The starting design is an antibody Fv modelled against 3-dehydroquinate dehydratase 1. It sits across a largely acidic helix of the target, with its light chain reaching a neighbouring strand.

Target sequence: MSNIIIVINGPNLNMLGKREPGIYGGKTLKDIENDCVNAGADLGFSVEFRQSNHEGVLVDWLHEAGERAAGVVINPGAYSHTSIALHDAIRAISTPVVEVHISNIHAREEFRHKSMVSPAAKGMICGFGPYGYVMALHALKNITA

Starting design: VH: QVQLQESGPGLVKPSETLSLTCTVSGFDISNYSFHWVRQAPGKGLEWLGVIYYYGDTYYNTPFTSRLTISVDTSKNQFSLKLSSVTAADTAVYYCARGDKATIKHWGQGTLVTVSS VL: EIVLTQSPDFQSVTPKEKVTITCRASQSIYHSLHWYQQKPDQSPKLLIKHADMLLSGIPSRFSGSGSGTDFTLTINSLEAEDAATYYCQQSFNYPRTFGQGTKLEIK

Folding the sequences together gives this model.
């Protein structure tokens, strides 16, 4: 039984802490990685933390998770709103996937209100800042218990 | 049964364009990713690029200006074009289907020689 | 670009011996490392995916281990049919890369 959680981050999340701090806060992606590794360890998970701007890489990582991980936490960035490929990749695997957004996407521009990813995911967490990642790890612990 | 078969000219002149086609059967091409990999005589494997079913391509860095990978879903084919070839492009060329982050299903390969 | 370095480049081996081939990545690739076997005049054949997952139909004498930067392919009791060139390959990022290969010959 795998105890691996793969945390996947989409486009532009490598710039956290430097752009739009009023929306995203001051934490960097490395800060979030540390939070996830530490919280994951307390939950009995081994966390792998990854980021890519490339849709194909994200698709491949979802497929990999389907074969070796107990769960996925994904912040798809902008691809949440447009990517049928991520939707299809999540549907192709049995591994539970929790979608995360740092901001409340429903309080932003209308084009951000729809996620192509959430209908394929187990659930979605948005609007709780970087803590949403830790919340997703707890959700996965409950789902995989 | 998944089958992939490379086809194209075995001899190409320097400075011309190498053009290969991979014909596939036993599955719906629009649901997968497809890779090209080559192997110069006596050398190791070199990844050239990939095309995903939704149209995105990624190319190995030395080839970004010369390589085009495309797909024709009506013919169950994907193709490779490599422009401005030299003797260094002499190799066996493989097409392959991606399978969940791995390259699992390979064609038999076709030797292309670049010579005057 | 992620560089994969295999060791050794070449090994002459006796049947029934244990053979170990290593692959070192230039950065952490977690478990996104795969092993291929290629016999002369044949296409590569995938043996092990995700560092340690043996594909269906591959003999149990083959095994893989490792994570991060250091990976190992093991053949526990070599058979004559195992004479081939072995490649590691990473799927962590683009471009995909292969190791330079390890050629095994029967003594």

Every structure and outcome here comes from a model's prediction, not from an experiment. Binder residues carry H: for the heavy chain or L: for the light, target residues have no prefix, and numbering runs sequentially along each chain.

Heavy-chain tyrosines gather around His54, Gly56 and Asp60 and extend to Ala85 and Asp88. The light chain follows the helix from Val57 to Arg68 and meets the strand at Glu48, Phe49 and Arg50. This Fv is our first working design.

## Design 1: L:N93D

L:Asn93, in CDR-L3, only grazes Val57. Does the L:N93D variant show higher predicted affinity than the working design?

Yes, and the swap is carried forward. L:Asp93 brushes His54 as well as Val57. A carboxylate may suit the nearby histidine, though such faint contacts cannot settle the reason.

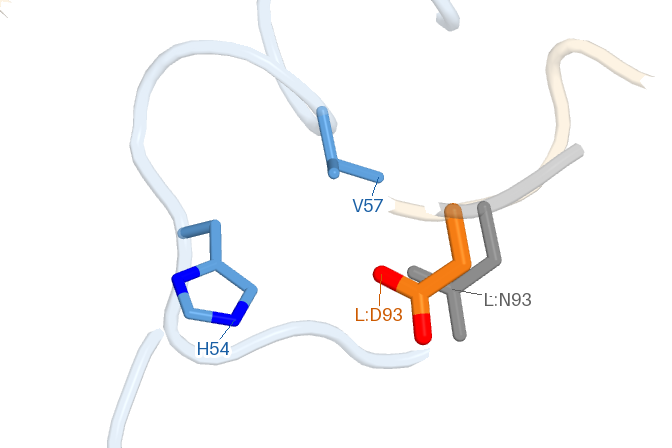
L:N93D beside His54 and Val57, with the old side chain gray, the new one orange and target residues blue. Throughout, dashed lines are the polar contacts of just the one model drawn; some don't hold up in repeat predictions, and the text doesn't count them.

## Design 2: L:Y30K

L:Tyr30, in CDR-L1, lies against Glu48 and Arg50 and hydrogen-bonds to the Phe49 backbone. Would L:Y30K be worth keeping?

No, predicted binding declines sharply, so tyrosine stays. The model cannot place this variant reliably. Lysine gives up the ring and its hydroxyl, and its charge may be repelled by Arg50.

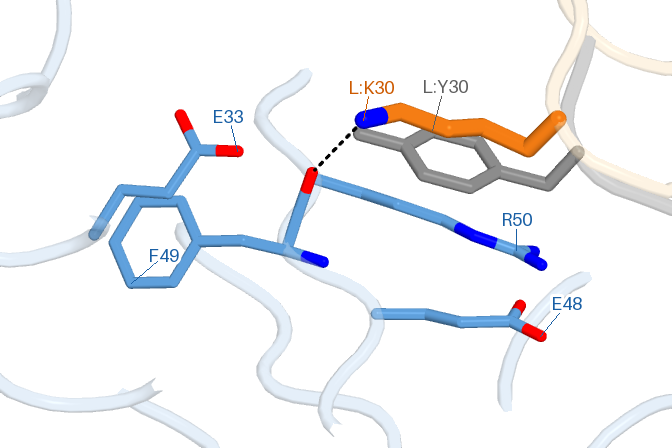
L:Y30K with Glu33, Glu48, Phe49 and Arg50.

## Design 3: L:S32Y

L:Ser32, also in CDR-L1, hydrogen-bonds to Glu64. How does predicted affinity change with L:S32Y?

It falls steeply, and serine is retained. No dependable pose emerges, but a reasonable inference is that tyrosine is too large for a site this close to the helix.

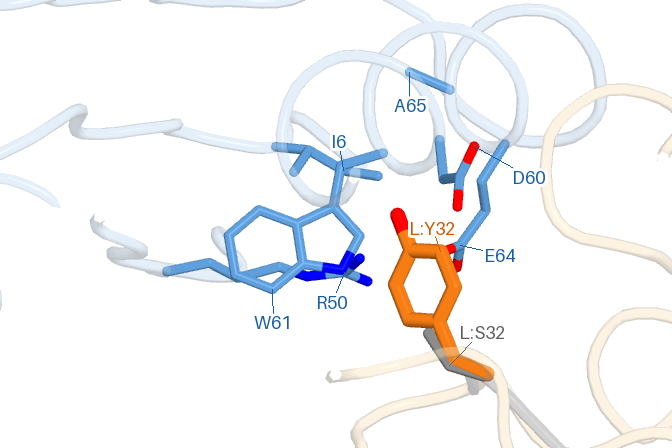
L:S32Y laid onto the earlier design's pose, near Arg50, Asp60, Trp61 and Glu64.

## Design 4: L:H50Q

L:His50, in CDR-L2, rests against Glu64, Glu67 and Arg68, with a hydrogen bond to Glu67. Is the L:H50Q variant expected to bind more tightly than the working design?

No, predicted affinity is comparable, and histidine stays. L:Gln50 still lies against Glu64 and Arg68 and hydrogen-bonds to Glu67 and Arg68. Nearby, L:Met53 gains contact with Arg68, while L:Lys49 loses its packing against Glu67. Glutamine resembles histidine in size and polarity, so these changes plausibly cancel.

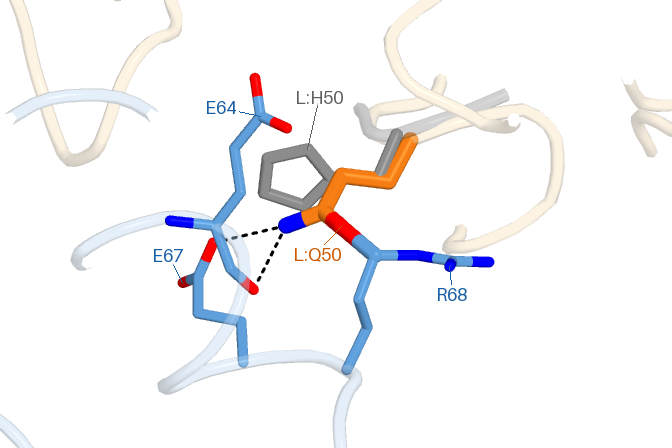
L:H50Q with Glu64, Glu67 and Arg68.

## Design 5: L:D93Y

L:Asp93 makes only glancing contact with His54 and Val57. If L:D93Y were adopted, would it earn its place?

No, computed binding is much weaker, and aspartate remains. L:Tyr93 finds no lasting contact, and its neighbour L:Phe92 loses a backbone hydrogen bond to Trp61, although H:Lys100 picks up His63. The ring may disturb a loop that accommodates the smaller asparagine and aspartate.

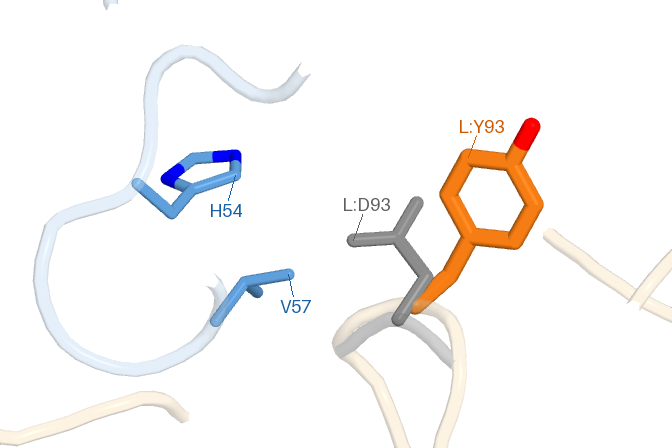
L:D93Y beside His54 and Val57.

## Design 6: L:K49N

The framework residue L:Lys49 lies against Glu67 and forms a salt bridge with it. What happens to predicted affinity with L:K49N?

It drops a long way, so lysine is kept. The variant's placement is uncertain, but short, neutral asparagine cannot supply the salt bridge, which probably matters on so acidic a surface.

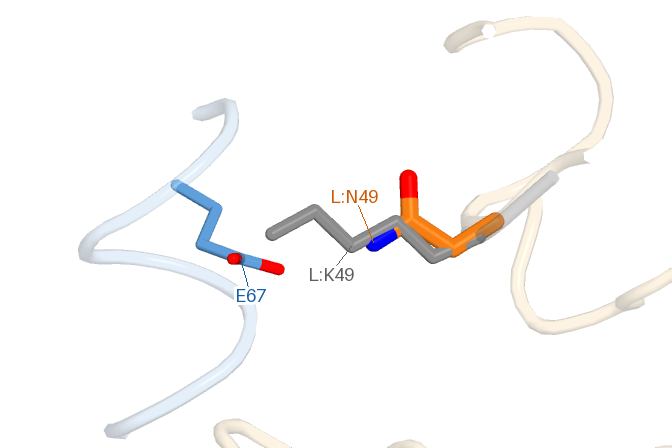
L:K49N with Glu67.

## Design 7: L:Y94I

L:Tyr94, in CDR-L3, leans on Val57 and hydrogen-bonds to Asp60. Does L:Y94I enhance predicted affinity over the working design?

Yes, and it joins L:N93D in the working design. L:Ile94 keeps the Val57 contact without the hydrogen bond, and H:Tyr52 regains the packing against Asp60 seen at the start. A branched aliphatic side chain likely fits valine well, and Asp60 has other polar partners, which may make the hydroxyl dispensable.

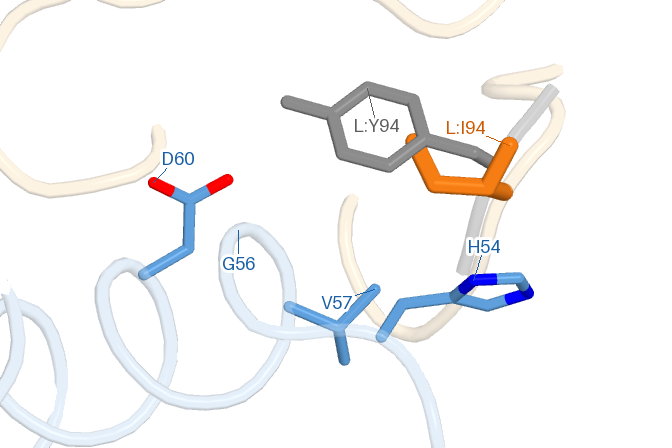
L:Y94I with His54, Gly56, Val57 and Asp60.

## Design 8: L:Y30A

L:Tyr30 spans Glu48 and Arg50 while bonding to the Phe49 backbone. Would L:Y30A be a swap to keep?

No, modelled binding declines, and the swap is dropped. L:Ala30 scarcely reaches Arg50, and the backbone hydrogen bond from L:Phe92 to Trp61 disappears. A methyl group seems too small to cover the strand as the ring does.

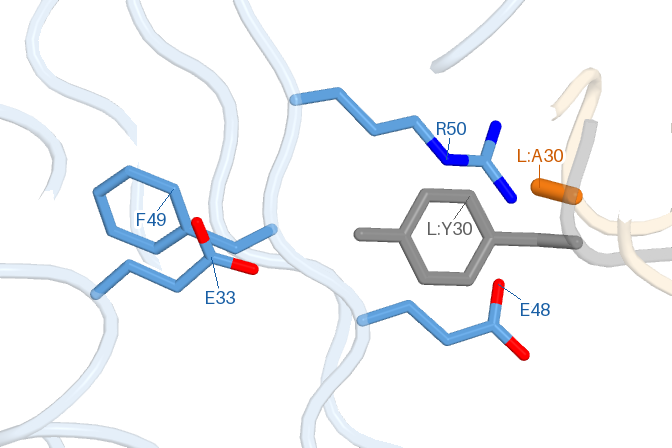
L:Y30A with Glu33, Glu48, Phe49 and Arg50.

## Design 9: L:S32Y with L:Ile94

L:Ser32 still hydrogen-bonds to Glu64, but the working design now carries the smaller L:Ile94. How does predicted affinity respond to L:S32Y in this setting?

It again falls steeply, and serine stays. Once more the model finds no reliable pose, suggesting that the change in CDR-L3 makes no room for a ring here.

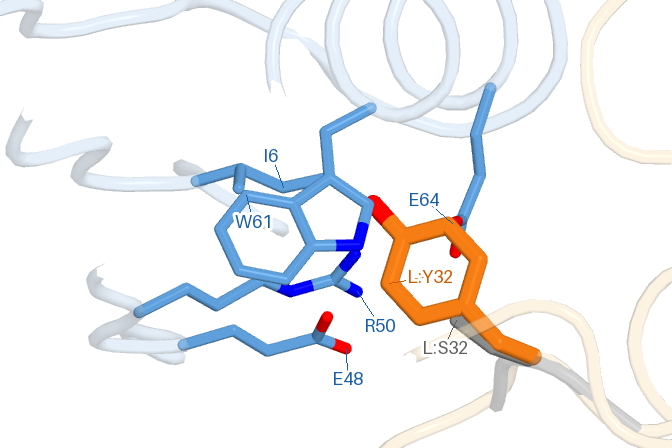
L:S32Y laid onto the earlier design's pose, near Glu48, Arg50, Trp61 and Glu64.

## Design 10: L:F92D

L:Phe92, in CDR-L3, nestles against Arg50 and Trp61, and its backbone hydrogen-bonds to Trp61. Does the L:F92D variant have greater predicted affinity than the working design?

No, it is greatly diminished, so phenylalanine remains. L:Asp92 merely skims Val57 and Trp61. L:Ile94 gains contact with His54, but L:Tyr30 no longer rests on Glu48, L:Ser32 loses its bond to Glu64, and L:His50 loses its packing against Glu67. The ring probably anchors this part of the light chain in a way a small carboxylate cannot.

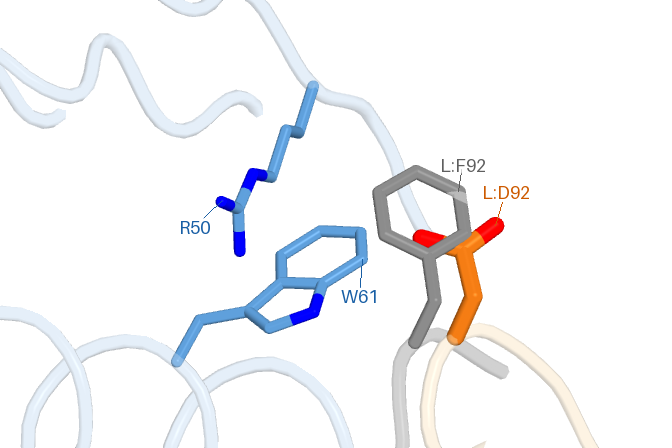
L:F92D with Arg50 and Trp61.

## Design 11: L:Y30D

Besides bonding to the Phe49 backbone, L:Tyr30 touches both acidic Glu48 and basic Arg50. Would adopting L:Y30D help binding?

No, predicted binding declines, and tyrosine is retained. L:Asp30 forms a salt bridge with Arg50 but also presses against the like-charged Glu48. Elsewhere, H:Tyr54 gains contact with Glu55. Taken together, lysine, alanine and aspartate suggest that this patch of mixed charge prefers a broad, neutral ring with a hydroxyl.

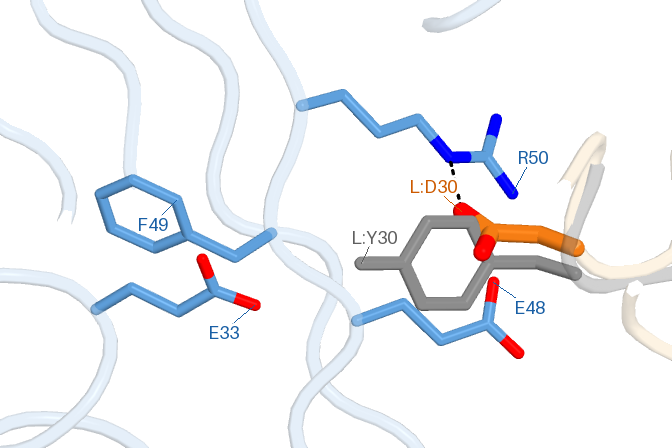
L:Y30D with Glu33, Glu48, Phe49 and Arg50.

## Design 12: H:D56Y

H:Asp56, in CDR-H2, sits close to Glu55, another negative charge. What does H:D56Y do to predicted affinity?

It lowers it greatly, so aspartate stays. H:Tyr56 lies against Glu55 and the like-charge pairing is gone, so the contacts do not explain the loss.

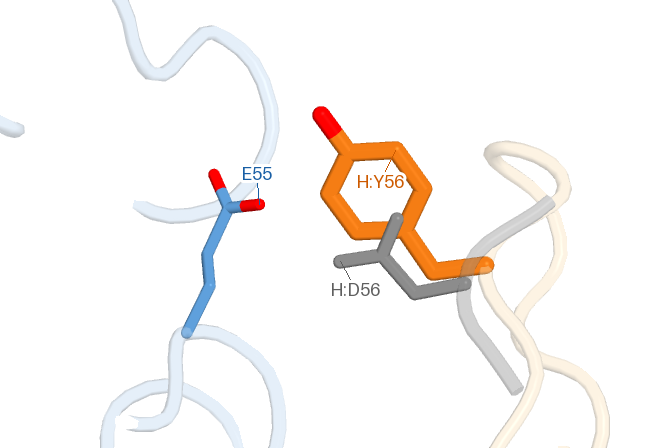
H:D56Y beside Glu55.

## Design 13: H:Y52L

H:Tyr52, also in CDR-H2, covers Gly56 and Asp60, hydrogen-bonding to the glycine's backbone and to the aspartate. Is affinity predicted to be higher with H:Y52L?

No, it is predicted to be far lower, and the swap is discarded. The variant has no trustworthy pose. Leucine's side chain cannot make those hydrogen bonds, and it probably sits less snugly over glycine than a flat ring does.

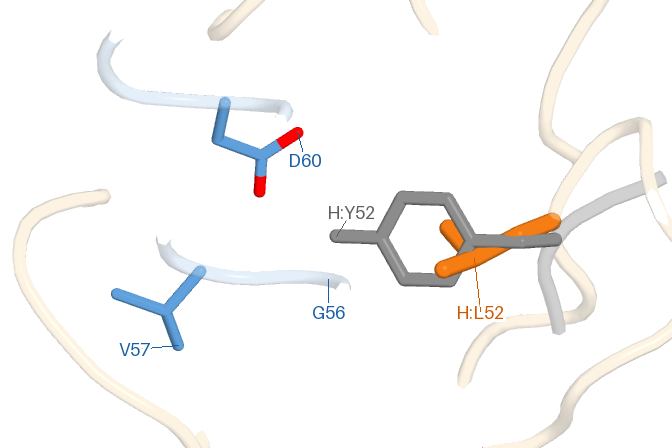
H:Y52L with Gly56, Val57 and Asp60.

## Design 14: L:H31G

L:His31, in CDR-L1, hydrogen-bonds to Glu48 and Arg68 and leans against the arginine. If L:H31G were adopted, would it be worth keeping?

Yes, predicted binding improves greatly, and the swap is kept. L:Gly31 only grazes Glu48, Glu64 and Arg68, while L:Met53 gains contact with Arg68. These contacts hardly account for so large a gain. Glycine may relieve crowding or let the loop take a more comfortable shape.

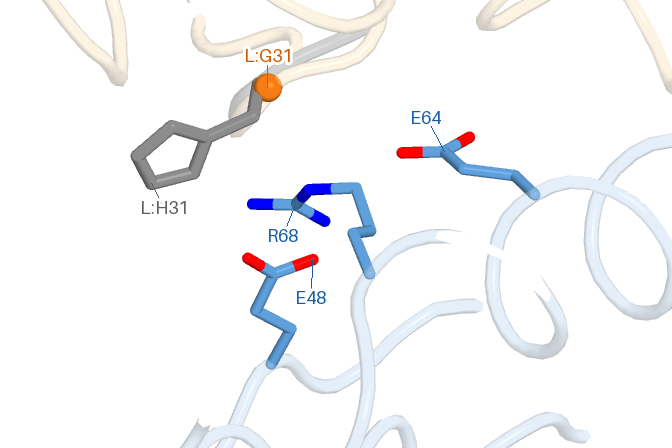
L:H31G with Glu48, Glu64 and Arg68.

## What this target asks of a binder

The best design is design 14, which combines L:H31G, L:N93D and L:Y94I and is predicted to bind far better than the start.

Final design: VH: QVQLQESGPGLVKPSETLSLTCTVSGFDISNYSFHWVRQAPGKGLEWLGVIYYYGDTYYNTPFTSRLTISVDTSKNQFSLKLSSVTAADTAVYYCARGDKATIKHWGQGTLVTVSS VL: EIVLTQSPDFQSVTPKEKVTITCRASQSIYGSLHWYQQKPDQSPKLLIKHADMLLSGIPSRFSGSGSGTDFTLTINSLEAEDAATYYCQQSFDIPRTFGQGTKLEIK

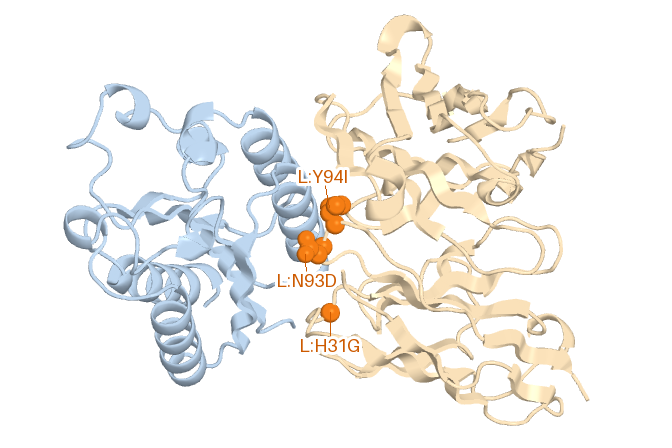
The whole final complex, with the target pale blue, the binder pale orange and side chains that differ from the start as orange spheres.

The predictions favor an interface carried by aromatic rings: H:Tyr52 over Gly56 and Asp60, L:Phe92 against Arg50 and Trp61, and L:Tyr30 along the strand. The helix's acidic residues are best met by small, polar L:Ser32 at Glu64 and positive L:Lys49 at Glu67, while L:50 accepts histidine or glutamine. H:Tyr53, H:Tyr58 and the salt bridge from L:Arg96 to Asp60 also remain in the final interface, though no swap tests them.

Around these anchors, the predictions prefer compact residues: glycine at L:31, aspartate at L:93 and aliphatic isoleucine at L:94. They argue against replacing the anchoring rings, removing the charge at L:49, or putting bulky tyrosine at L:32, L:93 or H:56. Contacts alone are an incomplete guide, since the favored design gives up hydrogen bonds at L:31 and L:94 and keeps H:Asp56 beside a like charge.